User: The target is the GRAM domain of human TBC1 domain family member 9, and the binder is a nanobody. What is the site like?

Target: ERYRALFRLPKDEKLDGHTDCTLWTPFNKMHILGQMFVSTNYICFTSKEENLCSLIIPLREVTIVEKAD

Starting nanobody: QVQLQESGGGLVQPGGSLRLSCAASGFTFSDYGMSWVRQAPGEGREWVSYIFGRRDTAYYADSVKGRFTIARDNVKNTLYLLMDSLKSDDTAVYYCARGYGPYIYSPHDNMYDVWGQGTQVTVSS

Computed backbone of the complex, before any changes:
Amino acid sequence: ERYRALFRLPKDEKLDGHTDCTLWTPFNKMHILGQMFVSTNYICFTSKEENLCSLIIPLREVTIVEKAD
Amino acid sequence: QVQLQESGGGLVQPGGSLRLSCAASGFTFSDYGMSWVRQAPGEGREWVSYIFGRRDTAYYADSVKGRFTIARDNVKNTLYLLMDSLKSDDTAVYYCARGYGPYIYSPHDNMYDVWGQGTQVTVSS
Repeated sequence: ERYRALFRLPKDEKLDGHTDCTLWTPFNKMHILGQMFVSTNYICFTSKEENLCSLIIPLREVTIVEKAD
Repeated sequence: QVQLQESGGGLVQPGGSLRLSCAASGFTFSDYGMSWVRQAPGEGREWVSYIFGRRDTAYYADSVKGRFTIARDNVKNTLYLLMDSLKSDDTAVYYCARGYGPYIYSPHDNMYDVWGQGTQVTVSS
């Protein structure tokens, strides 16, 4: 499946949903357009601009989720 | 103080092998993904490989796939690049670079905040 190949996830990982979003990277002050993907065990992001960045977070390592203004 | 120090470069013949090391200090190594980036004389930097902080998933540039292996030892705080089947095109200074946390993969220089001083690899007959 394209999702699992894109982020090199385990073969039994199942996609739950995805959405367009913007990633804020404070260290270099960038707003990066892309898509966020949520699966059984991972939150992933890939940039719309080819080869700019990707983010792969194991859900078991998420400790805090906060709404920011 | 945060430092990265590369070693293991040298002169090698085509077809040969080298193992590069990058000693990390001054930060929690496992909290950061890491890359190798190289720069040939007169050229820009070329991203080579990336490895996540706590996953064994790795990414490679097409030019080195199947020949290079990135690895890390979080107990020894050391990043490695195992280079096999070396070619003259691999001649460059090799840098290790610290990613922006444990989860971000990027081939772009501006996504890395700490860099080593580099180690020279020369592949020539």

Model: It spans strands, loops and helical segments, mixing hydrophobic and polar side chains. Every structure and outcome here is computed, with no binding measurements behind it. Numbering is sequential along each chain, not by an antibody scheme. Each trial mutates the parent, the best nanobody so far.

User: Would Y105F in CDR3 strengthen the binder's grip?

Model: No, the predicted grip weakens. The mutation removes a hydroxyl, but neither design settles into a reliable pose, so contacts cannot explain the decline.

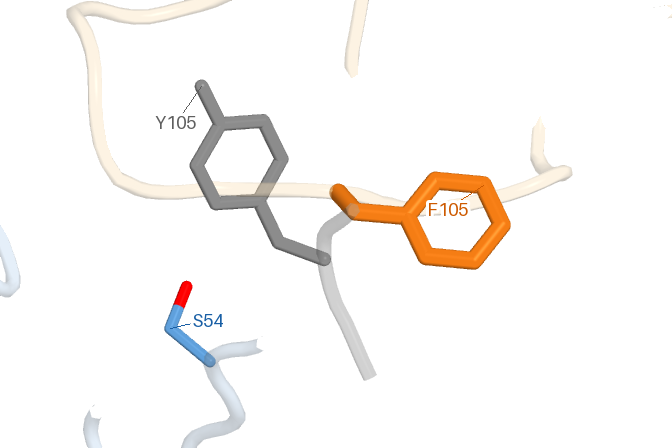
Y105F near target S54, with the old side chain gray, the new one orange and target residues blue. The close-ups each come from a single predicted structure, whose polar contacts are dashed; the text counts only contacts that most of the models share.

User: If we introduce A58T+Y105F+P107R, should we expect improvement?

Model: No, expect a decline. CDR2 gains a branched polar side chain, while CDR3 loses a hydroxyl and trades proline for arginine. The pose remains uncertain, and no single mutation can be blamed.

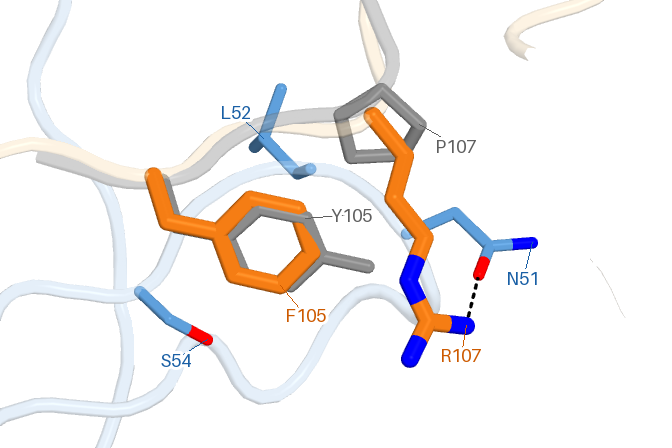
Y105F and P107R with target N51, L52 and S54.

User: Does the Y100R variant retain less affinity than the parent?

Model: Yes, it is predicted to retain less. A flexible, charged side chain replaces an aromatic ring in CDR3, again with no trustworthy pose to interpret. The starting design remains the parent.

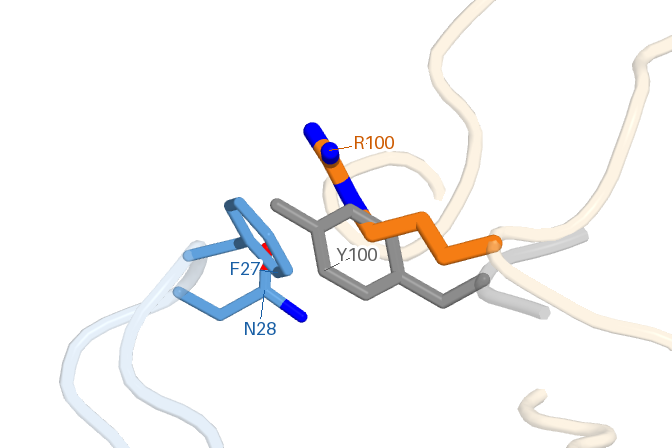
Y100R with target F27 and N28.

User: Does T57D+Y100M make the binder stickier?

Model: Yes, slightly stickier in the prediction, and it becomes the parent. A credible pose now appears: D57 in CDR2 forms a salt bridge with target R8, and M100 rests against target F27. Both pairings make chemical sense, one joining opposite charges and the other nonpolar surfaces, but their contributions cannot be separated.

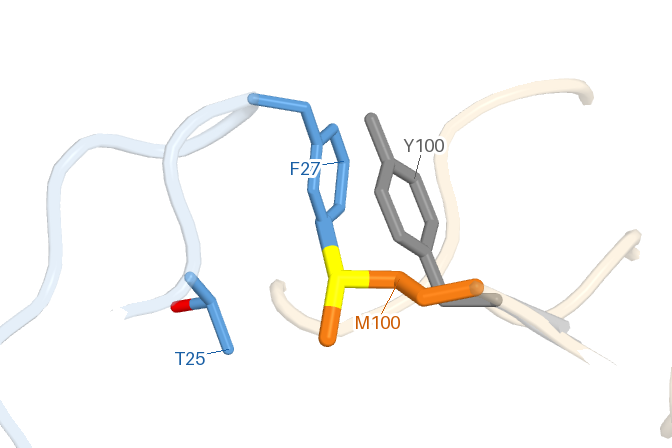
Y100M with target T25 and F27.

User: True or false: M100Y+I104L+P107R would boost affinity.

Model: True, predicted affinity rises sharply, and all these CDR3 mutations carry forward. Y100 meets target F27 as methionine does. L104 keeps isoleucine's contact with target L55 and also reaches C53. R107 lies against target N51 like proline, but adds a hydrogen bond between their backbones.

Elsewhere, binder Y105 gains contact with target S54, and binder M111 with target F27. Binder S106 leaves target C53, and binder H108 loses its bond to the target N51 backbone. The loop may be reseating, helped by leucine's shape or release from proline's rigid ring, though no mutation earns the credit alone.

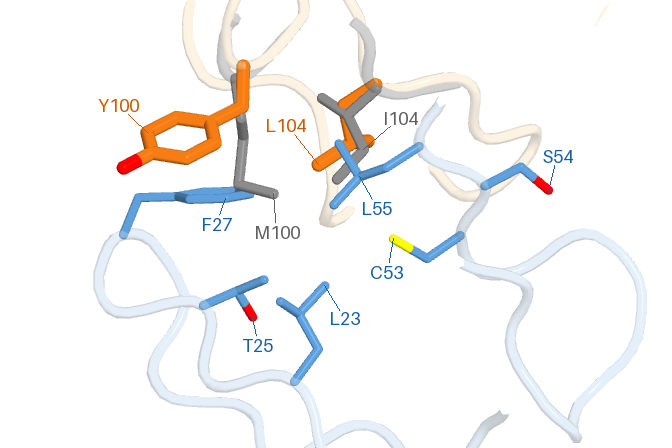
I104L and M100Y with target L23, T25, F27, C53, S54 and L55.

User: Does R55I reduce the binder's affinity?

Model: Yes, modelled affinity decreases, so the parent stays. In CDR2, R55 touches target I56 and hydrogen bonds to the backbone of target F7 and R8. Isoleucine preserves the I56 contact, but its side chain cannot donate hydrogen bonds, which probably explains the loss.

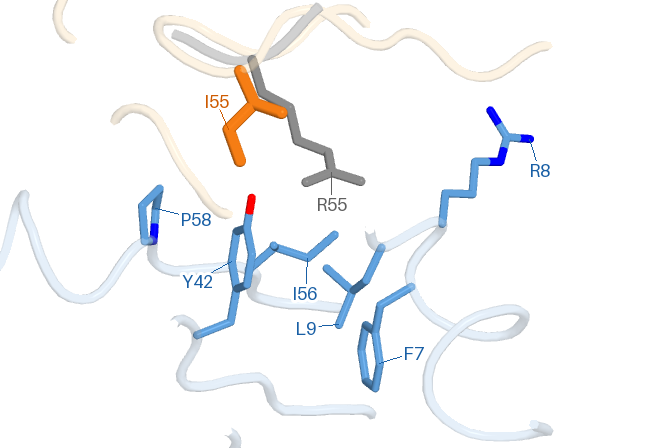
R55I with target F7, R8, L9, Y42, I56 and P58.

User: Would Y100F strengthen the grip?

Model: Yes, predicted binding strengthens slightly, and F100 is kept. Both rings sit against target F27, so the contacts show no clear cause. Perhaps this nonpolar neighbor suits a ring without a hydroxyl a little better.

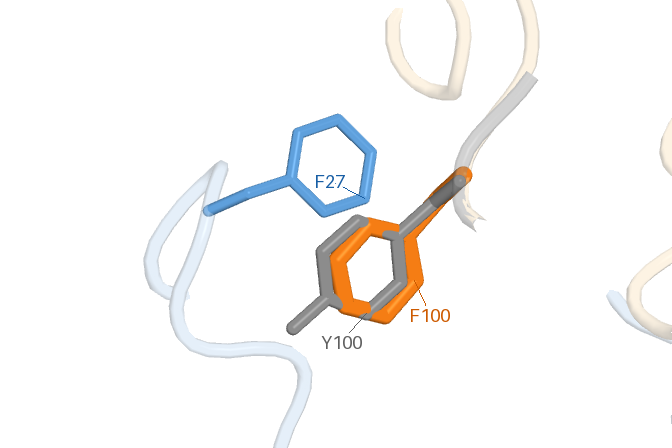
Y100F with target F27.

User: If we introduce R55G+M111Q, should the binder improve?

Model: No, expect a steep decline, and neither mutation is kept. The variant has no dependable pose. Glycine removes the arginine that bonds to the target backbone, while glutamine puts a polar amide where CDR3's M111 nestles among target F27, I32, L52 and C53. Either loss could matter.

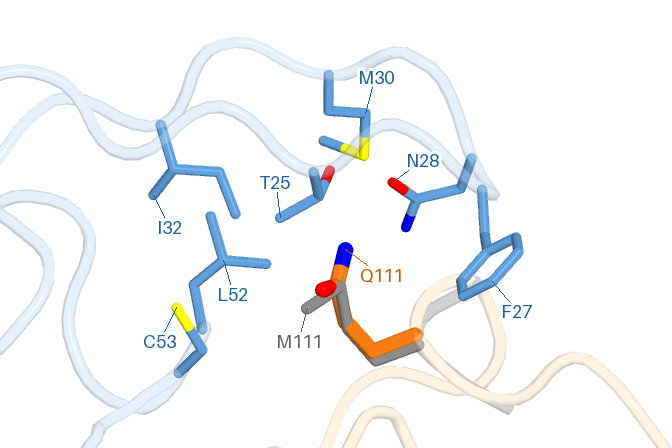
M111Q with target T25, F27, N28, M30, I32, L52 and C53.

User: Does the Y59W variant retain less affinity than the parent?

Model: Yes, far less by prediction, so Y59 stays. This CDR2 tyrosine lies against target R8, whereas with tryptophan the binder can no longer be placed with confidence. The larger ring may not fit beside that arginine.

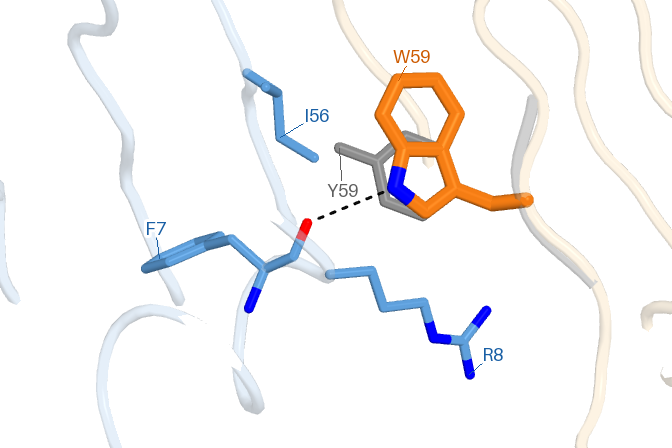
Y59W with target F7, R8 and I56, the old binder laid onto the new pose.

User: Does R107T make the binder stickier?

Model: Yes, it is computed to be slightly stickier and becomes the parent. T107 retains arginine's packing and backbone pairing with target N51 and adds a hydrogen bond to that residue's backbone. Neighboring binder S106 gains one there too. A short side chain bearing a hydroxyl seems well suited to this close approach to the target loop.

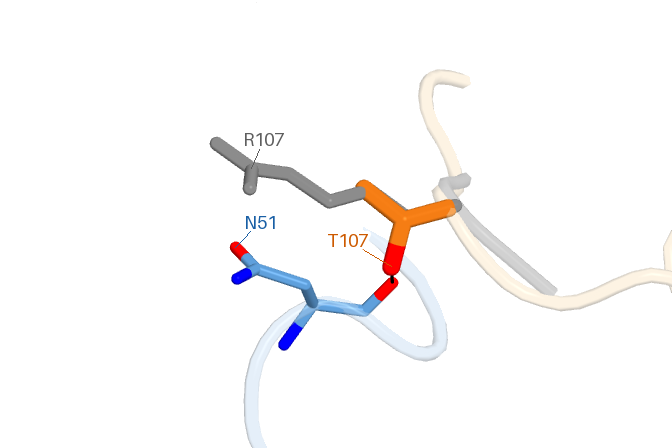
R107T with target N51.

User: True or false: R55G alone would boost affinity.

Model: False; predicted affinity goes down, and R55 stays. Glycine makes no lasting contact, giving up the bonds to target F7 and R8 and the packing against I56. Binder R54 picks up a salt bridge with target E61, apparently too little to compensate.

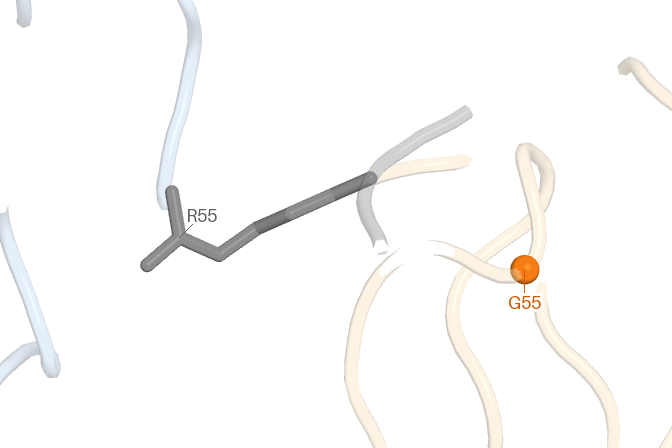
R55G, the old binder laid onto the new pose, with no target residue close enough to draw.

User: Does M111F reduce affinity?

Model: No, computed affinity seems steady, and the parent is unchanged. Phenylalanine keeps methionine's contacts with target F27, I32, L52 and C53 and extends to M30. However, binder S106 loses its bond to the target N51 backbone, and binder H108 loses contact with target E49 and its bond to the E50 backbone. The gain and losses may cancel.

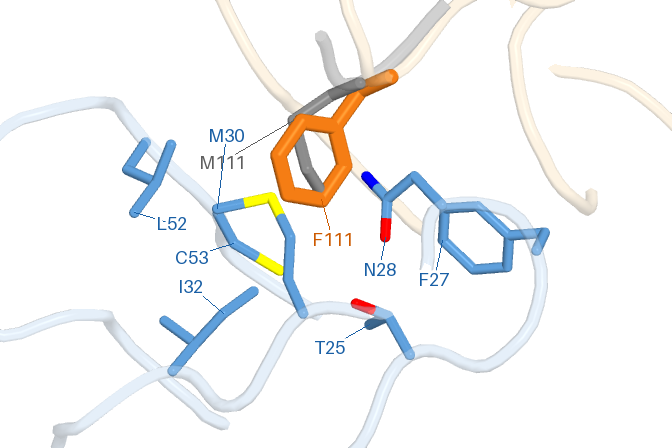
M111F with target T25, F27, N28, M30, I32, L52 and C53.

User: Would F100Y+M111T strengthen the grip?

Model: No, the modelled grip weakens greatly, and the pair is dropped. Y100 still meets target F27, but T111 touches only F27, losing target I32, L52 and C53. In CDR2, F52 leaves target I56 and R55 loses its bonds to the target backbone. New contacts form from binder Y103, S106 and H108 to target E61, C53 and N51, respectively. Since tyrosine and phenylalanine differ only slightly in the earlier comparison, the short, polar threonine is the likelier cause, though this trial does not isolate it.

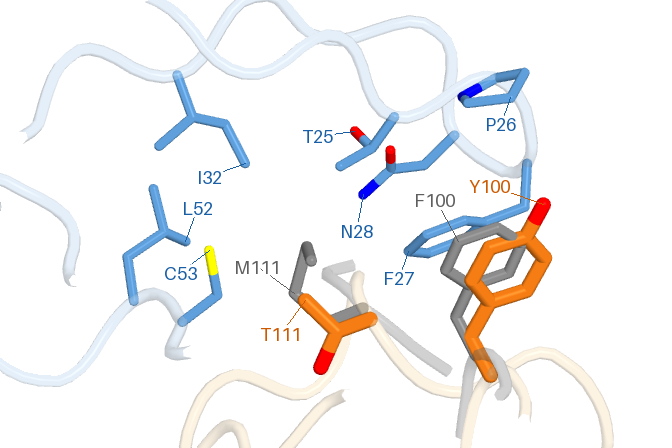
M111T and F100Y with target T25, P26, F27, N28, I32, L52 and C53.

User: If we introduce L104T, should we expect improvement?

Model: No, expect a large decline, so L104 stays. Threonine touches target L55 but, unlike leucine, misses C53. Binder M111 also loses target L52, and binder S106 its bond to target N51. Binder R54 gains a salt bridge with target E61, and binder D113 a contact with target F27, without rescuing the design. Leucine's nonpolar reach probably helps seat CDR3 along this strand.

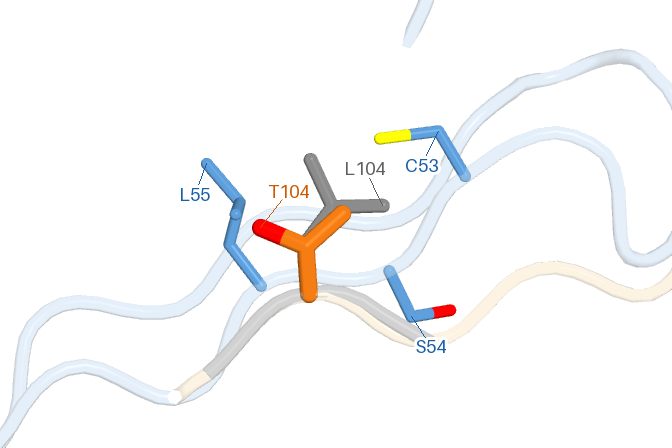
L104T with target C53, S54 and L55.

User: Which design is best overall?

Model: The one carrying T57D+Y100F+I104L+P107T. It is predicted to bind far better than the start, with moderate confidence in its interface.

Final nanobody: QVQLQESGGGLVQPGGSLRLSCAASGFTFSDYGMSWVRQAPGEGREWVSYIFGRRDDAYYADSVKGRFTIARDNVKNTLYLLMDSLKSDDTAVYYCARGFGPYLYSTHDNMYDVWGQGTQVTVSS

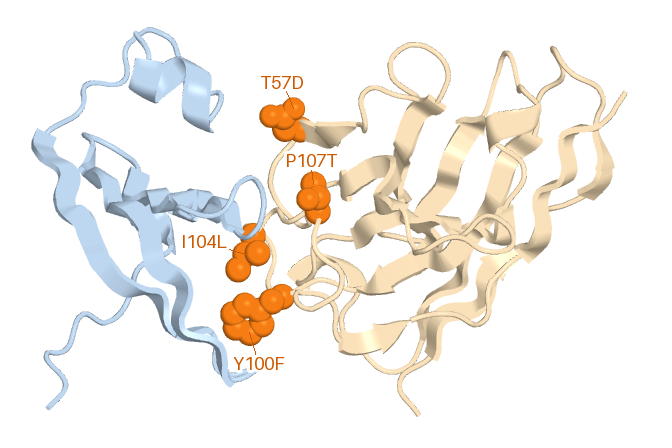
The final complex, with the target pale blue, the binder pale orange and side chains that differ from the start as orange spheres.

User: What does this target want from a binder?

Model: The predictions favor a CDR3 that follows the target's backbone, with binder Y103, Y105 and T107 hydrogen bonding to target I56, S54 and N51, respectively. They prefer a small hydroxyl side chain at binder position 107 and nonpolar ones nearby: phenylalanine at 100 against target F27, leucine at 104 across target C53 and L55, and methionine or phenylalanine at 111 in the patch around target I32 and L52.

In CDR2, they favor R55 donating hydrogen bonds to the target backbone, with acidic D57 and aromatic Y59 engaging target R8. They argue against replacing R55 with isoleucine or glycine, enlarging Y59 to tryptophan, shortening L104 to threonine and, less certainly, making binder position 111 polar.